# Nanobody mutants against an AMMECR1 domain-containing protein

The starting design is a nanobody (VHH) modelled against an AMMECR1 domain-containing protein from an Atribacteria bacterium. All structures, and all gains or losses of binding, are computed rather than measured.

Target: MKAKEESAYVRLARETVENYIKHGKIITPPLGLPEEMTNQKAGAFVSIKKFGNLRGCIGTFMPTQENIAQEIIKNAISAAVDDPRFSPVTVSELGDLIIFSSLF

Starting design: QVQLQESGGGLVQAGGSLRLSCAASGRISSNYLMGWFRQAPGKEREFVAAIDWSDGTMKYVDSVKGRFTISRDNSKNTVYLEMNSLKPEDTAVYYCGARETTRRGGIYYLIDEYWGQGTQVTVSS

In silico complex, binder last:
Amino acid sequence: MKAKEESAYVRLARETVENYIKHGKIITPPLGLPEEMTNQKAGAFVSIKKFGNLRGCIGTFMPTQENIAQEIIKNAISAAVDDPRFSPVTVSELGDLIIFSSLF
Amino acid sequence: QVQLQESGGGLVQAGGSLRLSCAASGRISSNYLMGWFRQAPGKEREFVAAIDWSDGTMKYVDSVKGRFTISRDNSKNTVYLEMNSLKPEDTAVYYCGARETTRRGGIYYLIDEYWGQGTQVTVSS
């Protein structure tokens, strides 16, 4: 399986976590996202795993943000640093994470 | 452990209908989200429809709204997907999924997730 088919959802979630953990920056939706991500609302899940084990996973079922991109950005940060079951993700962990995101 | 078994897939012409069923082993409690995902060859698994077991709230991806209906039968621990006006782009393996969650203020924390083996839906033009 070629890796080039990583979804825009997964790519946004990863970029969000990396920027927040490395730089303390909450990104805005980058240019070039599929139109649905900026034109539609939906709940979304972001899950983070490390070596096959759950590291954080936050989701919303109904939309809470202006659009899908902003929903993913918020939930990605929460999964990384605001899941009460886990300590915040650290910079040294970033290379070991597998991040997934979907509308549910 | 929850085990999920899908059924009802098949081959159908464009414009046709199918009804998928997903039976869950054991009792599905109110803290579950259950639904359908699909995966076409060479693509990632994508969300189709889901239902929140606590209150019956339903959610659909835009491409299926008005054509697909998710429903449940609590007495049988079963979720259904009624698919109408099928299009060739609906062709995929359809997976039933269940997510056990804990919840606070509209925020869902995933406890565990379960997936069925999938059922093939093929829509010919």
């Amino acid at each position: 399986m070629k890796a080039k088919e990583e979804s825009a959802y997964v790519r946004l979630a990863r970029e969000t976590v990396e920027n927040y953990i490395k730089h303390g920056k909450i990104i805005t939706p980058p240019l070039g996202l599929p139109e649905e991500m900026t034109n539609q609302k939906a709940g979304a899940f972001v899950s983070i795993k490390k070596f096959g084990n759950l590291r954080g996973c936050i989701g919303t079922f109904m939309p809470t943000q202006e659009n899908i991109a902003q929903e993913i950005i918020k939930n990605a940060i929460s999964a990384a640093v605001d899941d009460p079951r886990f300590s915040p993700v650290t910079v040294s962990e970033l290379g070991d994470l597998i991040i997934f995101s979907s509308l549910f | 452990q929850v085990q999920l078994q899908e059924s009802g897939g098949g081959l159908v012409q464009a414009g046709g209908s199918l009804r998928l069923s997903c039976a869950a082993s054991g009792r599905i409690s109110s803290n579950y989200l259950m639904g359908w995902f699909r995966q076409a060859p060479g693509k990632e698994r994508e969300f189709v429809a889901a239902i929140d077991w606590s209150d019956g709230t339903m959610k659909y991806v835009d491409s299926v709204k008005g054509r697909f209906t998710i429903s449940r039968d609590n007495s049988k621990n079963t979720v259904y997907l009624e698919m109408n006006s099928l299009k060739p782009e609906d062709t995929a393996v359809y997976y039933c999924g269940a997510r056990e969650t804990t919840r606070r203020g509209g925020i869902y924390y995933l406890i565990d997730e379960y997936w069925g083996q999938g059922t093939q839906v093929t829509v010919s033009s």

Numbering is sequential along each chain, with no antibody scheme. The binder's L33 (CDR1), A50, D52, T57 and K59 (CDR2) gather around the target's F61, while framework F37 and F47 and CDR3 R99 meet the target's F104. Further along CDR3, I107 to L110 lie against the target's C57–F61 stretch. Each mutant is compared with the reference, the best design so far.

1. Predicted affinity after D52Y is greatly reduced. The binder's D52 rests against the target's F61, and with tyrosine there the complex cannot be placed reliably. The ring may be too large for this part of CDR2.

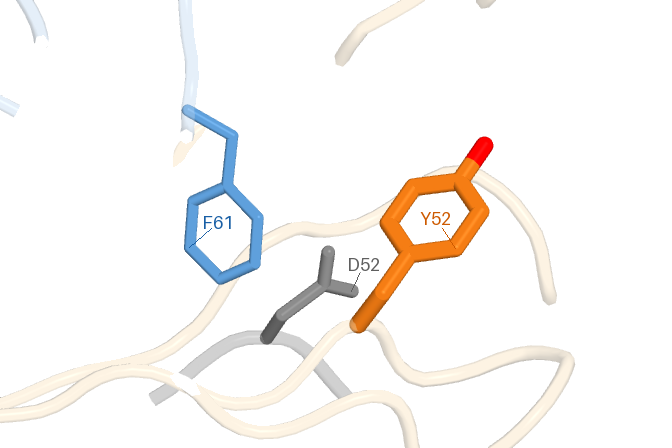
D52Y beside the target's F61, with the old side chain gray, the new one orange and target residues blue. Here and below, any dashes link polar atoms that lie close in one sampled model; a bond that most other predictions lack is treated as absent in the text.

2. With Y108T, computed affinity falls sharply. In CDR3, Y108 lies against the target's F45, G59, T60 and F61, and its backbone hydrogen-bonds to that of G59. The mutant has no dependable pose, suggesting that the starting arrangement relies on this ring.

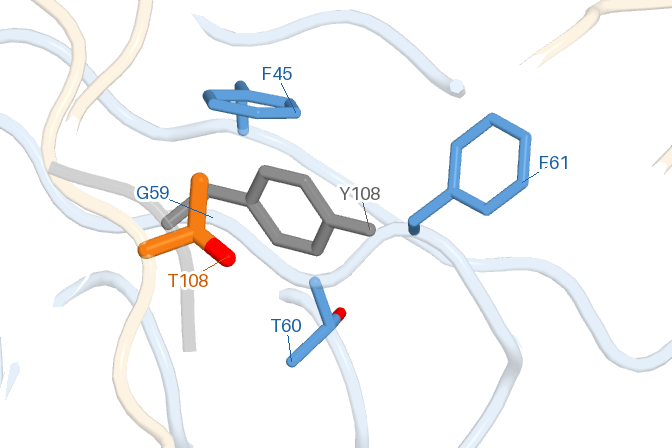
Y108T with the target's F45, G59, T60 and F61.

3. Under D52F, the interface is expected to weaken. Again no clear pose emerges. Phenylalanine lacks tyrosine's hydroxyl, so the bulk they share, or the loss of aspartate, is the likelier problem beside the target's F61.

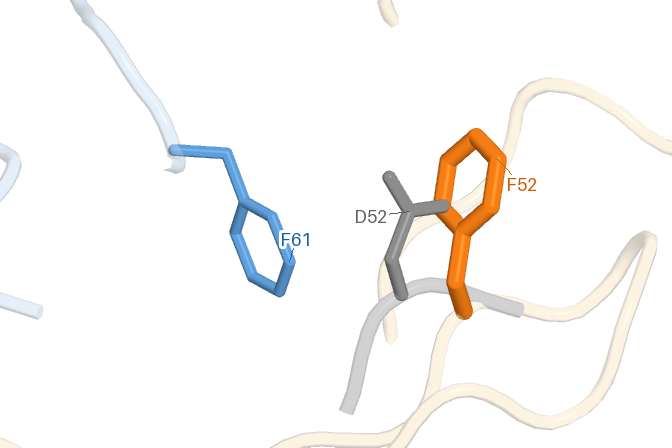
D52F next to the target's F61.

4. The Y108G mutant's predicted binding is far weaker than the reference's, and its placement is uncertain. Glycine removes the side chain that covers the target's F45 and G59–F61, and may also loosen the loop.

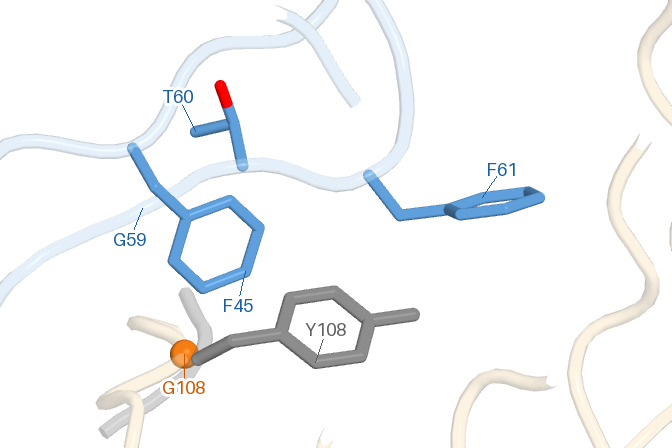
Y108G with the target's F45 and G59–F61.

5. L33Y is modelled to bind much more loosely. The binder's L33 nestles among the target's F45, F61 and F104, a greasy setting that suits leucine. Tyrosine yields no trustworthy pose and plausibly crowds these rings.

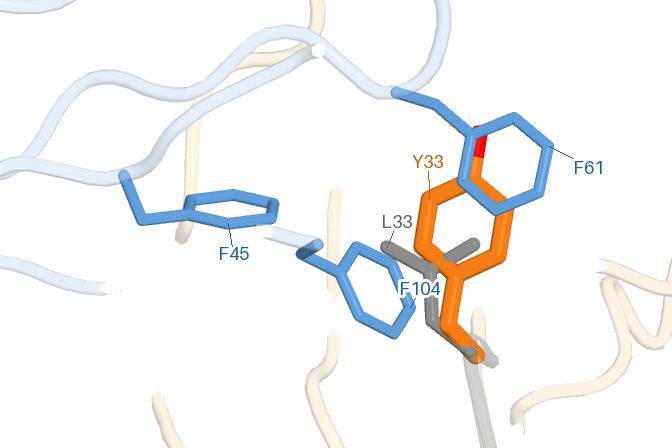
L33Y among the target's F45, F61 and F104.

6. Predicted affinity after Y109G is reduced. This CDR3 tyrosine leans on the target's I58 and P84, and glycine has no side chain to replace it. The mutant's pose is unresolved, so the cause remains an inference.

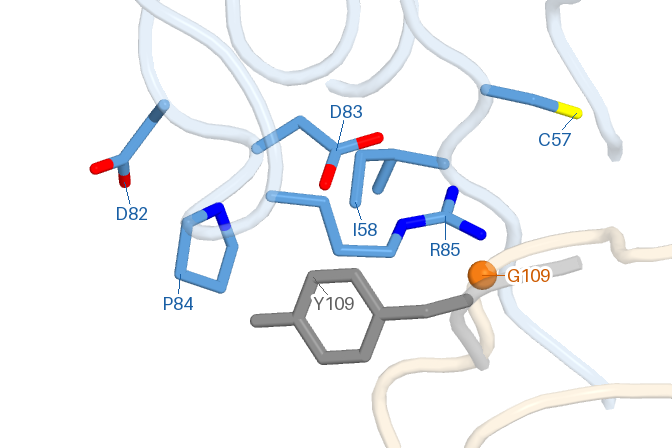
Y109G near the target's C57, I58 and D82–R85.

7. With Y108S, computed affinity falls, and the binder finds no convincing position. Like threonine and glycine, serine is probably too small to cover the target's F45 and G59–F61 in the starting arrangement.

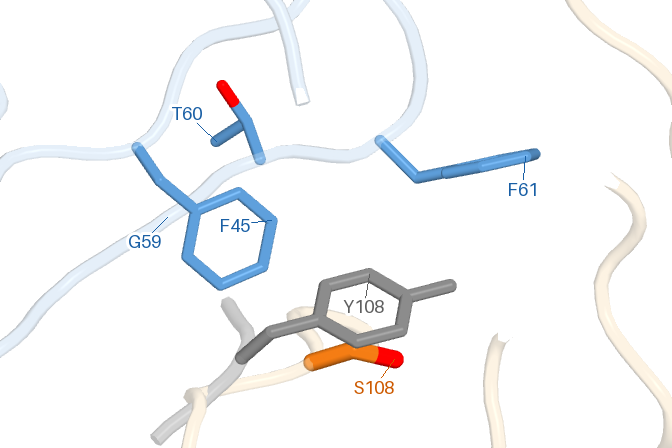
Y108S laid onto the earlier design's pose, with the target's F45 and G59–F61.

8. Under R99W, the interface is expected to strengthen. R99 touches the target's F104 and hydrogen-bonds to its backbone; tryptophan keeps only the packing, and its broad ring likely suits this aromatic patch. The binder's K59 trades backbone hydrogen bonds with the target's G43 and L103 for one with F104, and reaches M62. The binder's L110 gains the target's F45, while framework E44 leaves the target's E6. This mutant becomes the reference.

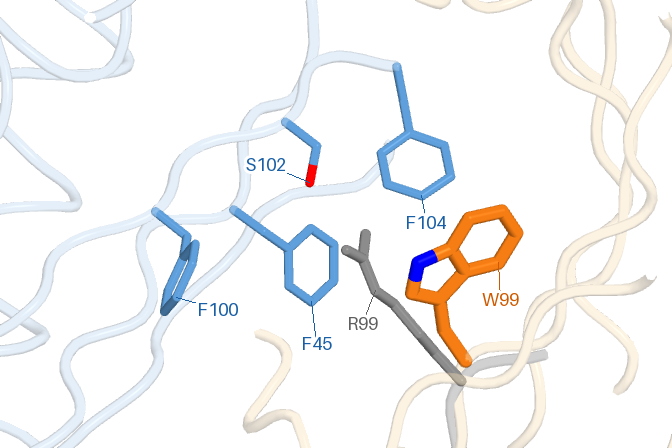
R99W with the target's F45, F100, S102 and F104.

9. The R104L mutant's predicted binding is about level with the reference's. Neither arginine nor leucine makes lasting contact with the target from this CDR3 position, which fits the outcome. R104 stays.

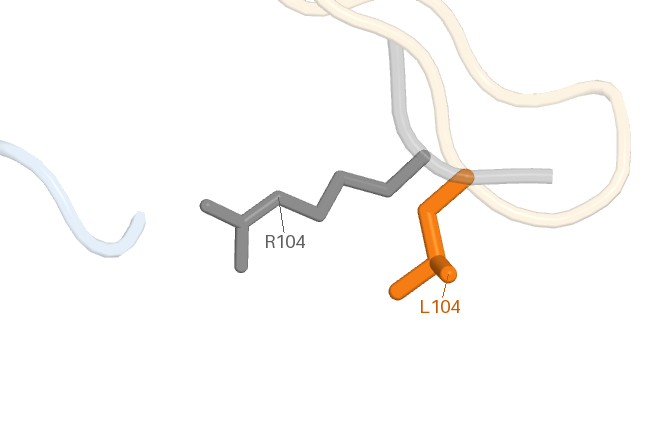
R104L, with no target residue close enough to draw.

10. Y108T, now alongside W99, is modelled to bind more tightly. Threonine only grazes the target's G59, T60 and F61, and the pose shifts. The binder's W99 gains the target's F45, and its F37 and E44 pack against the target's S102 and S7. The binder's L33, A50 and D52 lose the target's F45, F104 and F61, respectively. The same mutation cost heavily in mutant 2, so W99 probably supports an arrangement that no longer needs the tyrosine. R99W/Y108T becomes the reference.

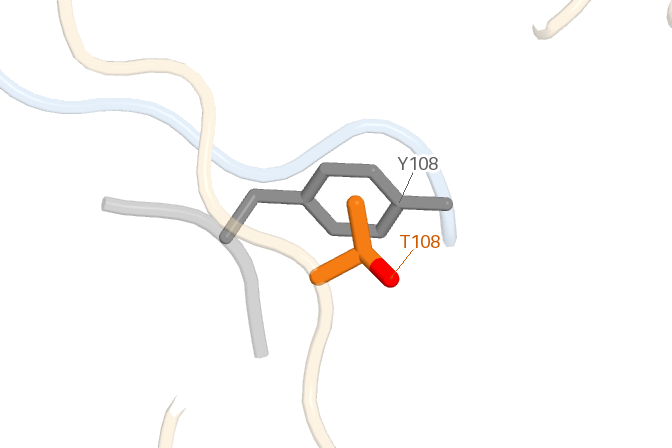
Y108T with the old binder laid onto the new pose and no target residue close enough to draw.

11. Predicted affinity after Y109N is reduced. The binder's Y109 now packs against the target's I58 and T60, which asparagine merely brushes, and the binder's I111 loses its backbone hydrogen bond to the target's R85. The binder's D52 and T57 regain the target's F61, apparently too little compensation. As with glycine, a smaller residue seems unable to replace the ring.

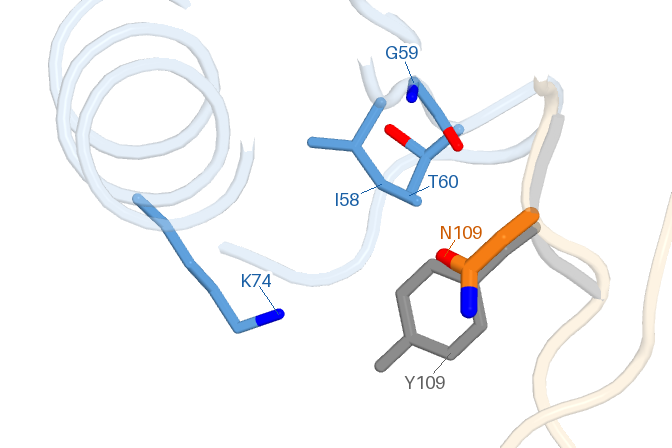
Y109N with the target's I58, G59, T60 and K74.

12. With K59W, computed affinity falls steeply. The binder's K59 lies against the target's F61 and F104 and hydrogen-bonds to both backbones; tryptophan retains only the F61 packing. The binder's F37, Y109 and L110 also lose the target's S102, I58 and F45, though its E113 gains a hydrogen bond to the target's S47. Lysine's slender chain and amine tip appear hard to replace.

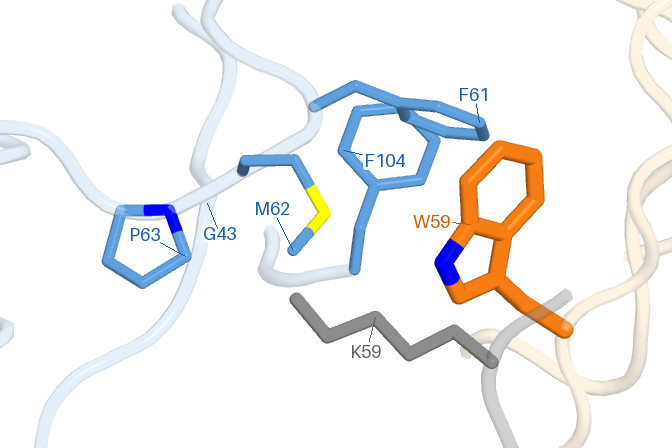
K59W with the target's G43, F61, M62, P63 and F104.

13. Under W99K, the interface is expected to become much weaker. Lysine still touches the target's F104 but gives up F45. The binder's F37 leaves the target's S102 and its D112 loses a salt bridge to the target's R85, while its D52 regains the target's F61. Like arginine, lysine probably offers too little flat surface here.

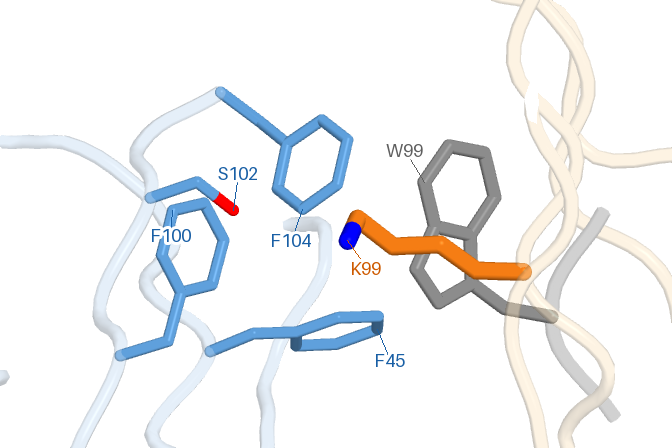
W99K with the target's F45, F100, S102 and F104.

14. The L33F mutant's predicted binding is weaker than the reference's. Both side chains meet the target's F61 and F104, so the contacts do not explain the loss. Together with L33Y, it suggests that a ring fits poorly here.

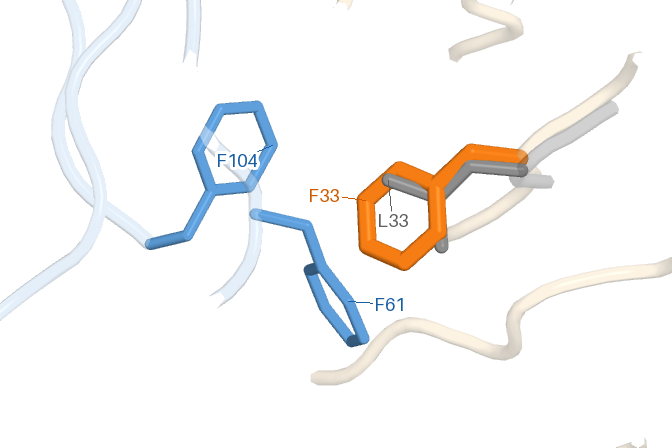
L33F beside the target's F61 and F104.

15. E113M is modelled to bind more loosely. In CDR3, methionine keeps glutamate's contact with the target's F45 and adds the target's F100, but the neighbouring D112 loses its salt bridge to the target's R85. The extra hydrophobic contact may come at the cost of the loop's positioning.

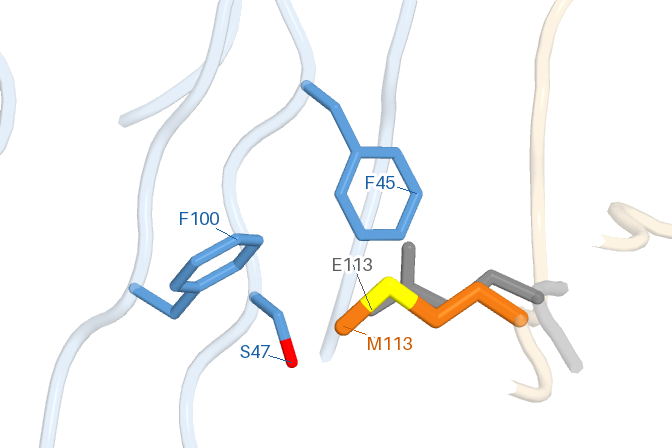
E113M with the target's F45, S47 and F100.

16. Predicted affinity after W99F is reduced. Phenylalanine still reaches the target's F45 and F104, yet the binder's L33, F37 and Y109 lose the target's F104, S102 and I58. The binder's K59 gains the target's M62, and its E113 hydrogen-bonds to the target's S47. Tryptophan's larger ring may hold the surrounding interface together better.

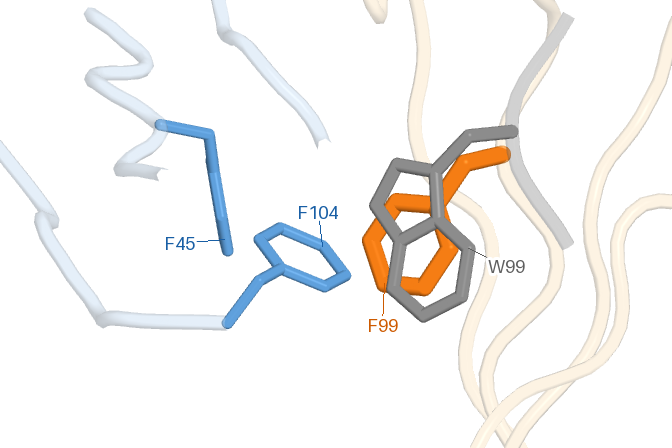
W99F against the target's F45 and F104.

17. With D112S, computed affinity rises. This CDR3 position gives up its salt bridge to the target's R85, and serine only skims the target's F45 and C57. The contacts do not account for the gain, though a small neutral residue may be easier to accommodate. R99W/Y108T/D112S becomes the reference.

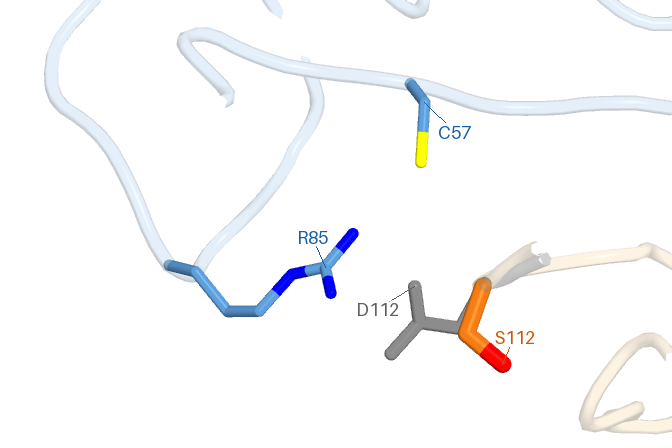
D112S near the target's C57 and R85.

18. Under K59P, the interface is expected to weaken greatly. Proline keeps the target's F61 but loses both the packing and the backbone hydrogen bond with F104, and the binder's F37 leaves the target's S102. As with tryptophan, losing the link to F104 is a likely cause.

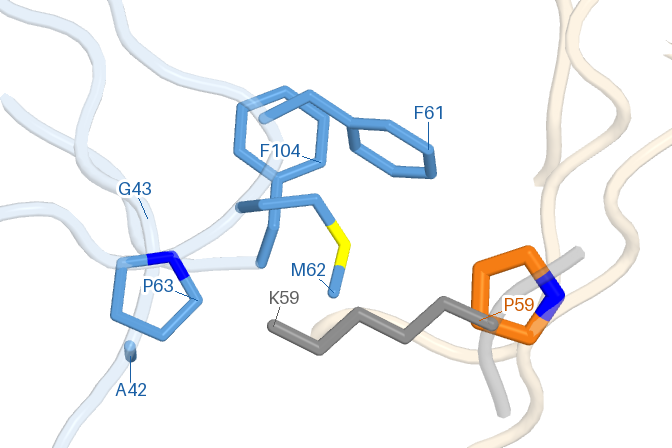
K59P with the target's A42, G43, F61–P63 and F104.

19. The S112T mutant's predicted binding is weaker than the reference's. Serine's faint contacts with the target's F45 and C57 give way to an equally faint one with R85. These explain little, although the added methyl may fit awkwardly.

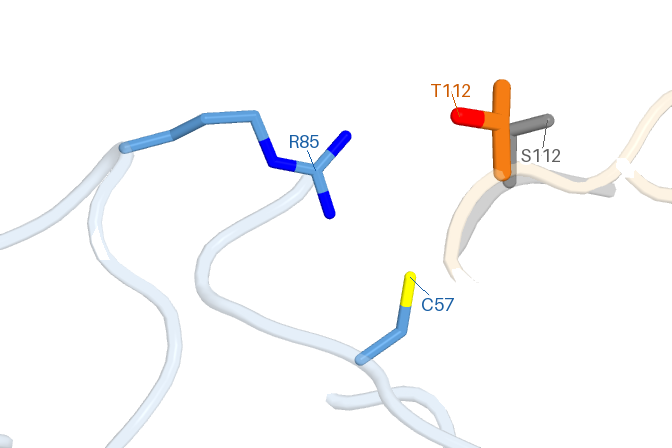
S112T near the target's C57 and R85.

The best design is R99W/Y108T/D112S, which has a confidently modelled interface and is predicted to bind far better than the start.

Final design: QVQLQESGGGLVQAGGSLRLSCAASGRISSNYLMGWFRQAPGKEREFVAAIDWSDGTMKYVDSVKGRFTISRDNSKNTVYLEMNSLKPEDTAVYYCGAWETTRRGGITYLISEYWGQGTQVTVSS

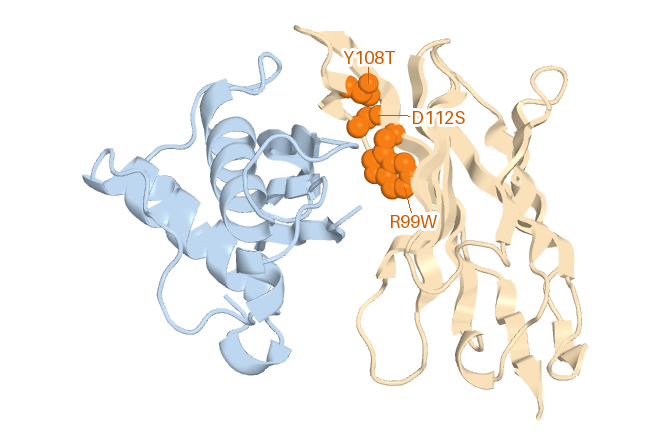
The whole final complex, with the target pale blue, the binder pale orange and side chains that differ from the start as orange spheres.

The predictions favor a binder that covers the target's F45, F61 and F104 with closely fitted side chains. On the binder, they favor tryptophan at 99 to span the target's F45 and F104, leucine at 33 against F61 and F104, and lysine at 59 to pack on that same pair and hydrogen-bond to the F104 backbone. They also favor tyrosine at 109 over the target's I58 and T60, serine at 112 and glutamate at 113. Threonine at 108 is favored only with W99 present. The binder's F37, F47, L110 and I111 also carry the interface but are untested, with L110 pairing its backbone with that of the target's G59.

The predictions weigh against aromatic rings at binder positions 33 and 52, smaller residues at 99 or 109, and tryptophan or proline at 59. Neither extra hydrophobic contact at 113 nor a salt bridge from 112 to the target's R85 guarantees better predicted binding.